The target is a calmodulin-dependent protein kinase from Gigaspora margarita, possibly just one domain of it.

Target sequence: MNNINLGYNYEHGIGVEKDVHKAFIYYQESAEMGHANGTFSVGYCYHYGIGVDKDEHKAFIYYQKSAEMGHVGGTDNVGYCYEYGFGVEKDENKA

Starting nanobody, numbered sequentially along the chain: DVQLVESGGGLVQPGGSLRLSCAASESISGLFLIAWYRQGPGEQRELVAVIYARGGTEYADSVKGRFTISRDNAKNMVYLLMSNLRPEDTAVYYCNRGHGGPWGQGTQVTVSS

Predicted complex (target, then binder):
């Protein structure tokens, strides 16, 4: 959890100078440690281009991984991705 | 980037209720999350509630059961209904899309006798 907190602080400039690239790195480290919130945050970064170039397919992959870990936001966003074809082929049955 | 403007704060007695509003400058139907944060005197900003694109919600333990986040995509609004308010809920409240966008001015909530 320390890495997710550090990512959040750098993303929002809390106690440090805002640095979205550092934020992404801390979220990525959290995801690599198997934390659902970090995994979701990496997906969010790819979705909006925060600290990395936008990549809708990678956003979907990370949202899906976080959903498999039980993350509420991951589950919600995977449904959205299938509903509208964001980063994955549209599929109303999986939405 | 979408701009989010907070409103609806005020002075309220303990046990009272207040509804905060978050007005978006553009459509919010494509935003994967919108969240309310708060910052008490001398405290760091903390996450209060999150609402996701398809209506999933999460709450900080300190407000669970008392606060309800909701969204109205047609009006480009997100709301925070605060019930059974306590002095500890005194803070400036902000809405944000959860990433590196700028923070607004927030809206002050003061819970005092």
């Amino acid at each position: 959890m320390n890495n997710i907190n550090l990512g959040y602080n750098y993303e929002h400039g809390i106690g440090v100078e805002k640095d979205v690239h550092k934020a992404f790195i801390y979220y990525q480290e959290s995801a690599e440690m198997g934390h659902a919130n970090g995994t979701f945050s990496v997906g969010y970064c790819y979705h909006y281009g925060i600290g990395v170039d936008k990549d809708e397919h990678k956003a979907f992959i990370y949202y899906q991984k976080s959903a498999e870990m039980g993350h509420v936001g991951g589950t919600d966003n995977v449904g959205y991705c299938y509903e509208y074809g964001f980063g994955v082929e549209k599929d109303e049955n999986k939405a | 980037d979408v701009q989010l403007v907070e409103s609806g704060g005020g002075l309220v007695q303990p046990g009272g209720s207040l509804r905060l509003s978050c007005a978006a400058s553009e459509s919010i139907s494509g935003l994967f999350l919108i969240a309310w944060y708060r910052q008490g005197p001398g405290e760091q900003r903390e996450l209060v509630a999150v609402i996701y694109a398809r209506g999933g919600t999460e709450y900080a333990d300190s407000v669970k059961g008392r606060f309800t986040i909701s969204r109205d995509n047609a009006k480009n609004m997100v709301y925070l209904l605060m019930s059974n308010l306590r002095p500890e809920d005194t803070a400036v409240y902000y809405c944000n899309r959860g990433h590196g966008g700028p923070w607004g001015q927030g809206t002050q909530v003061t819970v005092s006798s």

Every structure and outcome here is a model's prediction, and none was measured in a lab.

The first round tried A53H in the binder's CDR2, and the edit was predicted to impair binding. Ala53 had rested against the target's Tyr80 while its backbone hydrogen-bonded to the target's Asp76. With histidine, the model could not place the nanobody reliably, perhaps because the larger ring was hard to accommodate in this setting.

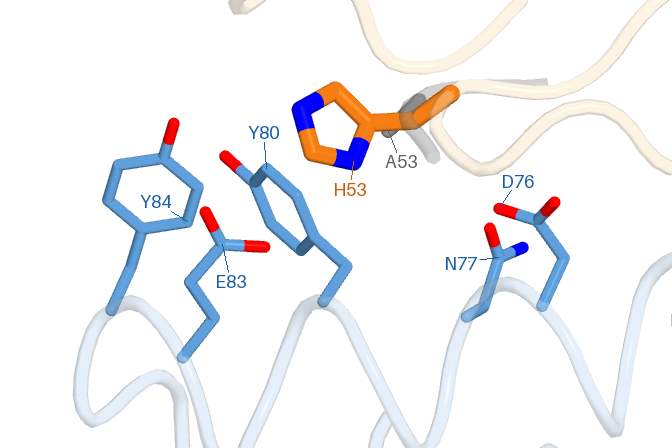
A53H near the target's Asp76, Tyr80 and Glu83, with the old side chain in gray, the new one in orange and target residues in blue. Each close-up shows one of several predicted models, with close polar atoms joined by dashes; the discussion ignores those that don't recur across predictions.

Round 2 made S29V/A53H/E58D, which left the nanobody less likely to bind, by the model. Ser29 in CDR1 had only grazed the target's Tyr80, and Glu58 in CDR2 had lain against its Val72. Aspartate keeps glutamate's charge with less reach. No dependable pose emerged, and since A53H had been unfavorable alone, little could be inferred about the other edits.

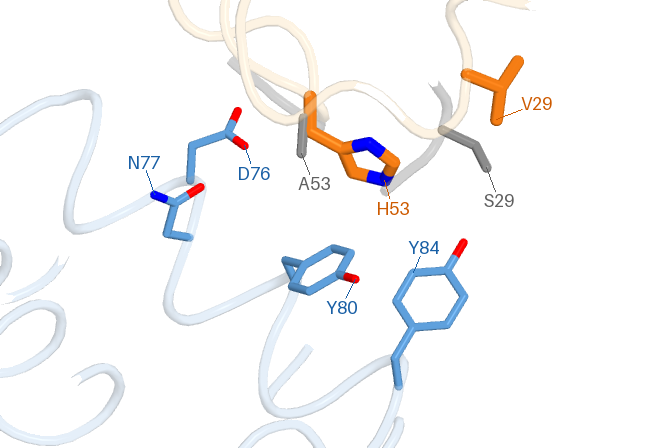
A53H and S29V, shown with the target's Asp76, Asn77, Tyr80 and Tyr84.

In round 3, F32H/G100R was predicted to impair binding. Phe32 in CDR1 had nestled among the target's His47, Tyr63, Asn77, Tyr80, Cys81 and Phe86, while the backbone of Gly100 in CDR3 hydrogen-bonded to its Glu11 and Lys18. The variant's placement was uncertain. A more polar ring might suit that largely aromatic pocket poorly, or arginine might be repelled by Lys18.

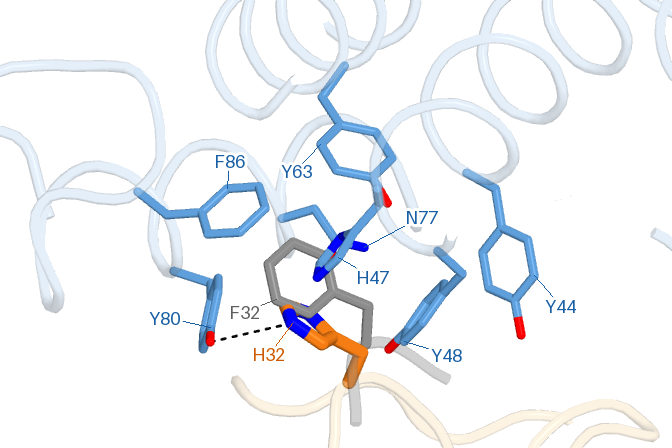
F32H among target residues including His47, Tyr63, Tyr80 and Phe86.

Round 4 tested G55N in CDR2, with essentially no change in predicted binding, so the parent sequence stayed. Gly55 had hydrogen-bonded to the target's Asp76 through its backbone, which needs no particular side chain. The model gave no trustworthy pose to show whether asparagine preserved that bond.

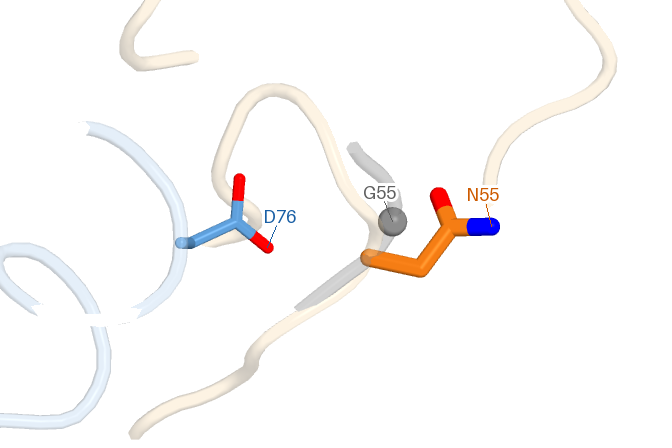
G55N beside the target's Asp76.

G56A, also in CDR2, came in round 5 and was predicted to improve binding. Like glycine, Ala56 made a backbone hydrogen bond to the target's Asp76, but it also packed against that residue. The added methyl group probably filled a little space and may have steadied the loop, since alanine allows fewer backbone conformations. This variant became the parent sequence.

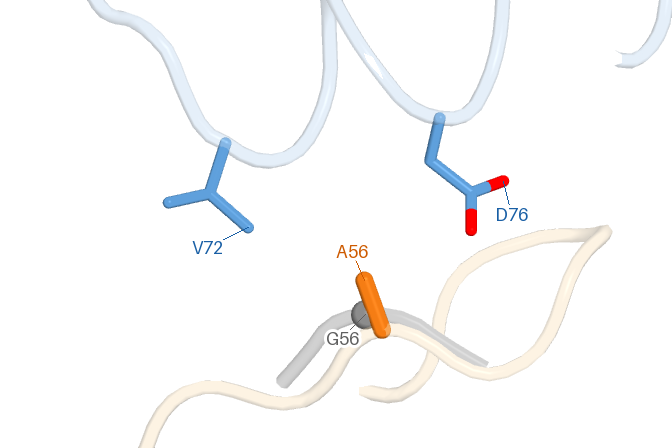
G56A with the target's Val72 and Asp76.

Round 6 added G30S/A53H, and the model judged the result less likely to bind. Gly30 in CDR1 had merely brushed the target's Tyr48 and Tyr80, while Ala53 had touched its Asp76 and Tyr80. The pose was again unresolved. Serine at 30 and alanine at 56 were evidently not enough to make His53 favorable.

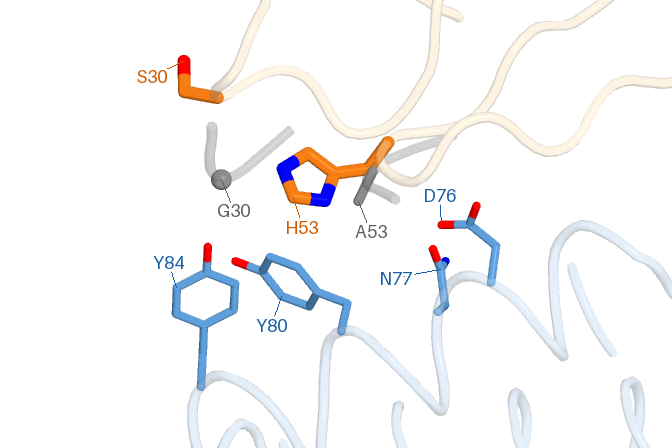
A53H and G30S near the target's Asp76, Asn77, Tyr80 and Tyr84.

With G30S/F32W/A53H in round 7, the nanobody was more likely to bind, by the model, and all three edits entered the parent sequence. Ser30 gained a backbone hydrogen bond to the target's Tyr80, and His53 kept alanine's contacts with Asp76 and Tyr80. Trp32 packed against the target's His47, Asn77, Tyr80, Cys81 and Phe86, giving up phenylalanine's contact with Tyr63 and its backbone bond to Tyr48.

Elsewhere, the binder's Ala56 reached the target's Val72, while its Tyr37 left Tyr8, and its Arg54 and Arg97 lost hydrogen bonds to Gly79 and Tyr44, respectively. Only F32W distinguished this variant from round 6, so tryptophan made the difference in this background. Its broad ring plausibly anchored CDR1 in a way that let the other edits fit.

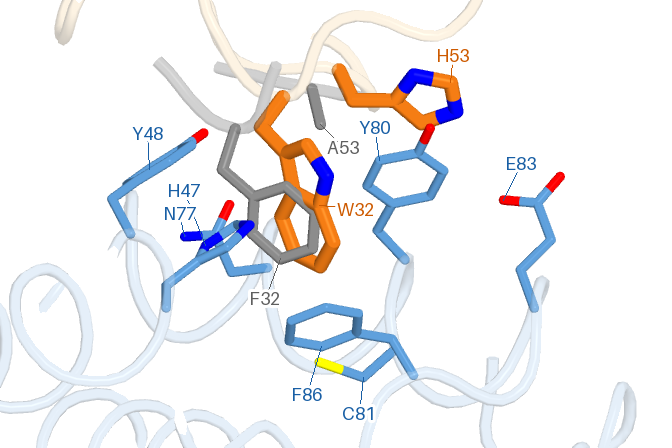
F32W and A53H with target residues including His47, Tyr80, Cys81, Glu83 and Phe86.

Round 8 combined W32L/Y52H/H53D and was predicted to impair binding severely. Trp32 had occupied the aromatic pocket, Tyr52 in CDR2 had covered the target's Phe40, Gly73 and Asp76, and His53 had lain on its Tyr80. No convincing pose remained. Smaller side chains at 32 and 52 would offer less packing surface, and aspartate at 53 would bring negative charge near the target's Asp76 and Glu83. Any of these could have contributed.

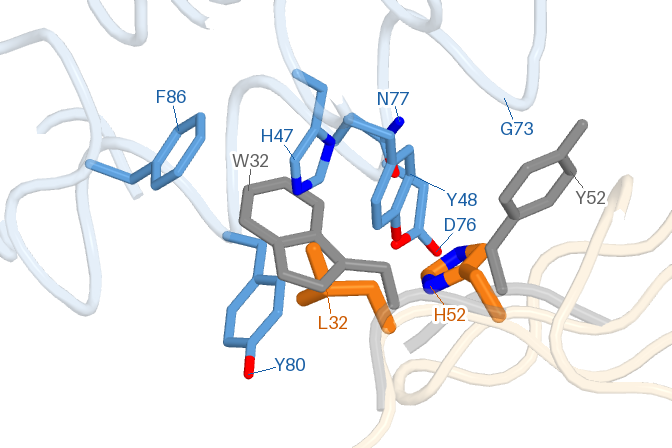
W32L and Y52H laid onto the parent sequence's pose, with target residues including His47, Asp76, Tyr80 and Phe86.

S29V was tried alone in round 9, making the nanobody less likely to bind, by the model. Ser29 in CDR1 had no consistent contact with the target at this stage, and valine only skimmed the target's Tyr80. The contacts did not explain the decline.

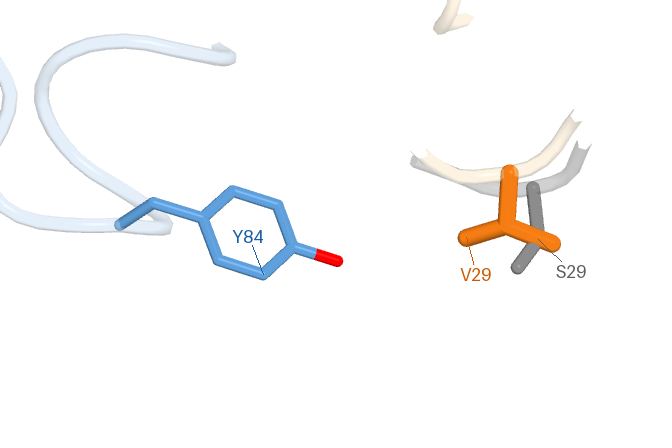
S29V with the target's Tyr84.

For W32R in round 10, the prediction was sharply impaired binding. Trp32 had spread its ring against the target's His47, Tyr80 and Phe86, among others, whereas the arginine variant could not be placed with confidence. Arginine is large too, but it is flexible and charged, and burying it without an acidic partner would be costly. This suggested that the pocket favored aromatic surface over bulk alone.

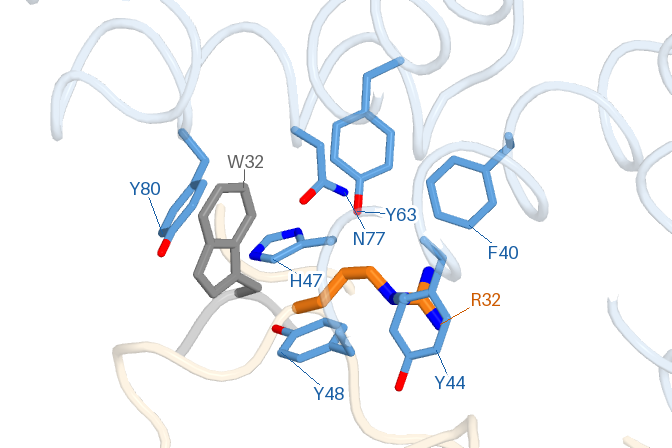
W32R amid target residues including Tyr44, His47, Tyr48, Tyr63 and Tyr80.

Round 11 made R54L in CDR2, and the nanobody became far less likely to bind, by the model. Arg54 had formed a salt bridge with the target's Glu83, hydrogen-bonded to Asp76 and the Ala95 backbone, and packed along Asp76, Gly79 and Tyr80. The leucine variant had no reliable pose. Leucine can pack, but its side chain offers neither charge nor hydrogen bonds, which probably mattered on this acidic patch.

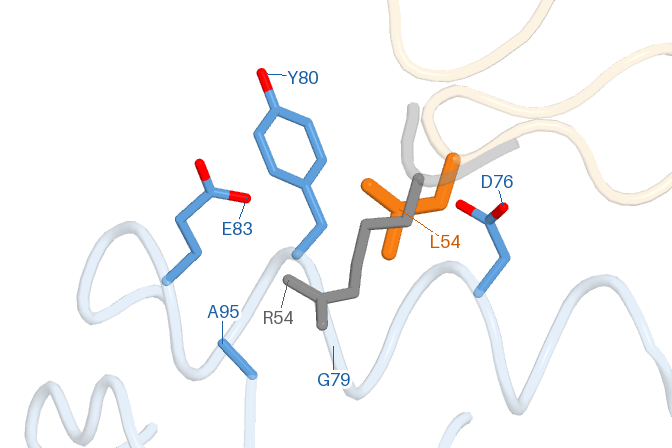
R54L with the target's Asp76, Gly79, Tyr80, Glu83 and Ala95.

The edit in round 12, G55R, was predicted to impair binding. Arg55 retained glycine's backbone hydrogen bond to the target's Asp76 but added nothing, despite the nearby negative charge. The contacts left the loss unexplained. As asparagine had been roughly neutral here, arginine's length or its charge beside the binder's Arg54 may have been the difficulty.

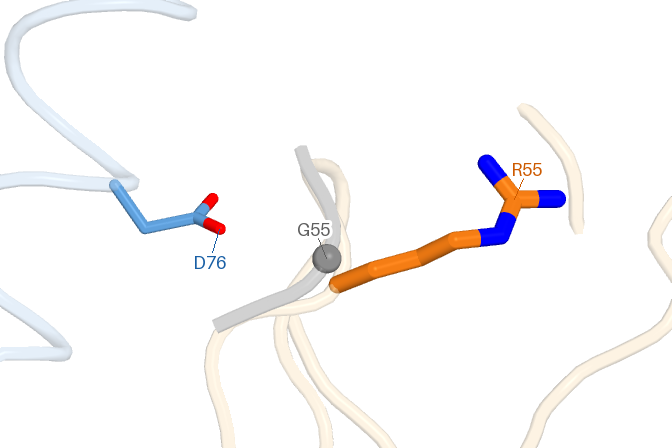
G55R next to the target's Asp76.

Round 13 paired I34V/G101E, which was predicted to improve binding and was carried into the parent sequence. Neither position 34 in CDR1 nor position 101 in CDR3 touched the target consistently, before or after. An indirect effect on loop shape or overall charge was possible, but the contacts gave no explanation, and neither edit could be credited alone.

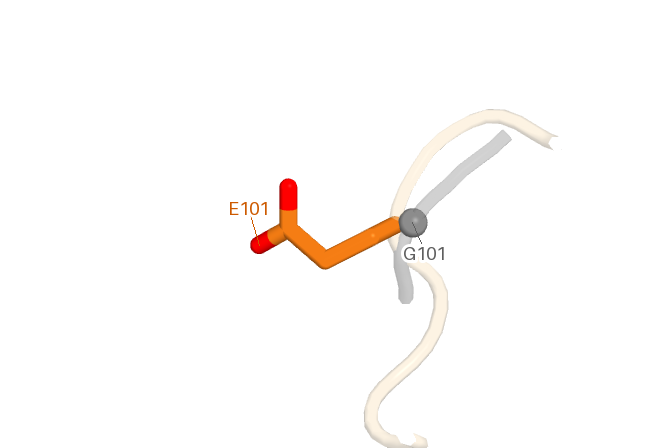
G101E, with no target residue close enough to be drawn.

After H53A/E58D in round 14, the model rated the nanobody less likely to bind. In this parent sequence, His53 also packed on the target's Tyr84 and hydrogen-bonded to its Glu83, whereas alanine kept only the Asp76 and Tyr80 contacts. Asp58 still touched the target's Val72 but lacked glutamate's hydrogen bond to His71. The binder's Ser30 also lost its bond to Tyr80, and Ala56 its contact with Val72. Both shorter side chains gave up interactions, so either could have been responsible.

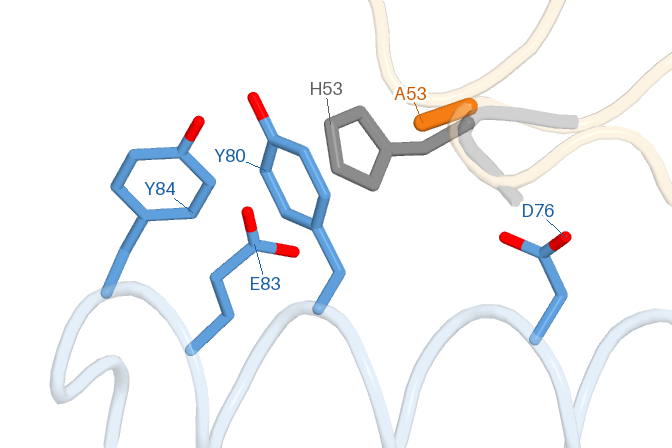
H53A with the target's Asp76, Tyr80, Glu83 and Tyr84.

Round 15 introduced T57L in CDR2. It was predicted to improve binding and joined the parent sequence. Threonine and leucine alike made only glancing contact with the target's Val72, and the binder's Gly98 lost a backbone hydrogen bond to the target's Tyr44. These contacts did not account for the gain, though leucine may have suited the loop's own structure.

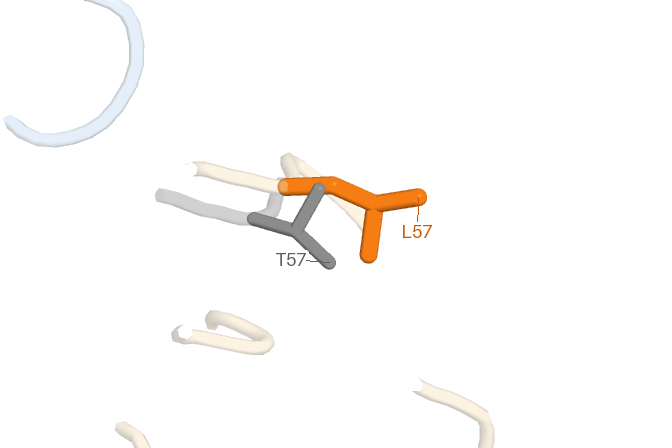
T57L, with no target residue near enough to be drawn.

In round 16, W32F/L57Y left the nanobody much less likely to bind, by the model. Phe32 kept the target's His47, Asn77 and Tyr80 and picked up Tyr63, but lost Cys81 and Phe86. Tyr57, like leucine, scarcely met the target's Val72. New contacts from the binder's Tyr37 to Tyr8 and from its His99 backbone to Tyr44 did not compensate. Poorer filling of the pocket would agree with round 7, although L57Y may have shared the blame.

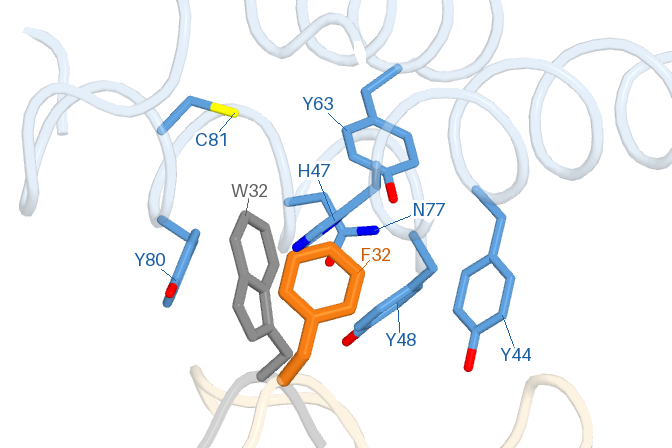
W32F among target residues including His47, Tyr63, Asn77, Tyr80 and Cys81.

The best design was therefore the one from round 15, carrying G30S/F32W/I34V/A53H/G56A/T57L/G101E. By the model, it was far more likely to bind than the starting nanobody, and its interface was predicted with confidence.

Final sequence: DVQLVESGGGLVQPGGSLRLSCAASESISSLWLVAWYRQGPGEQRELVAVIYHRGALEYADSVKGRFTISRDNAKNMVYLLMSNLRPEDTAVYYCNRGHGEPWGQGTQVTVSS

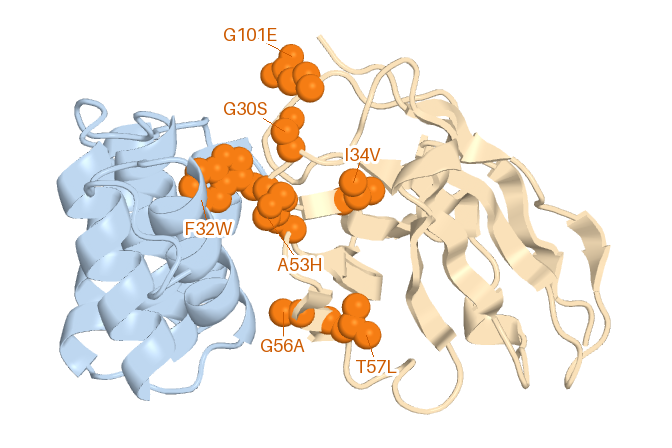
The whole final complex, with the target in pale blue, the binder in pale orange and side chains that differ from the start as orange spheres.

Against this target, the predictions favored a large aromatic side chain at binder position 32, with tryptophan the best of those tried in the pocket formed by the target's His47, Asn77, Tyr80, Cys81 and Phe86. They also favored a CDR2 whose backbone, from 53 to 56, hydrogen-bonded to the target's Asp76. That loop did best with a long, positive arginine at 54 to reach Glu83 and a small alanine at 56 against Val72 and Asp76. Histidine at 53 added packing on Tyr84 and a bond to Glu83, but appeared in improved designs only alongside Trp32. The binder's Ser30, Tyr52, Glu58, Gln44 and His99 completed the interface, though none was tested alone, and Val34, Leu57 and Glu101 were retained without a clear structural explanation.

The predictions argued against arginine at 32 or 55, leucine at 54 and valine at 29. Less certainly, because those edits came in combinations, they discouraged smaller side chains at 32 and 52, aspartate at 53 or 58, tyrosine at 57 and arginine at 100.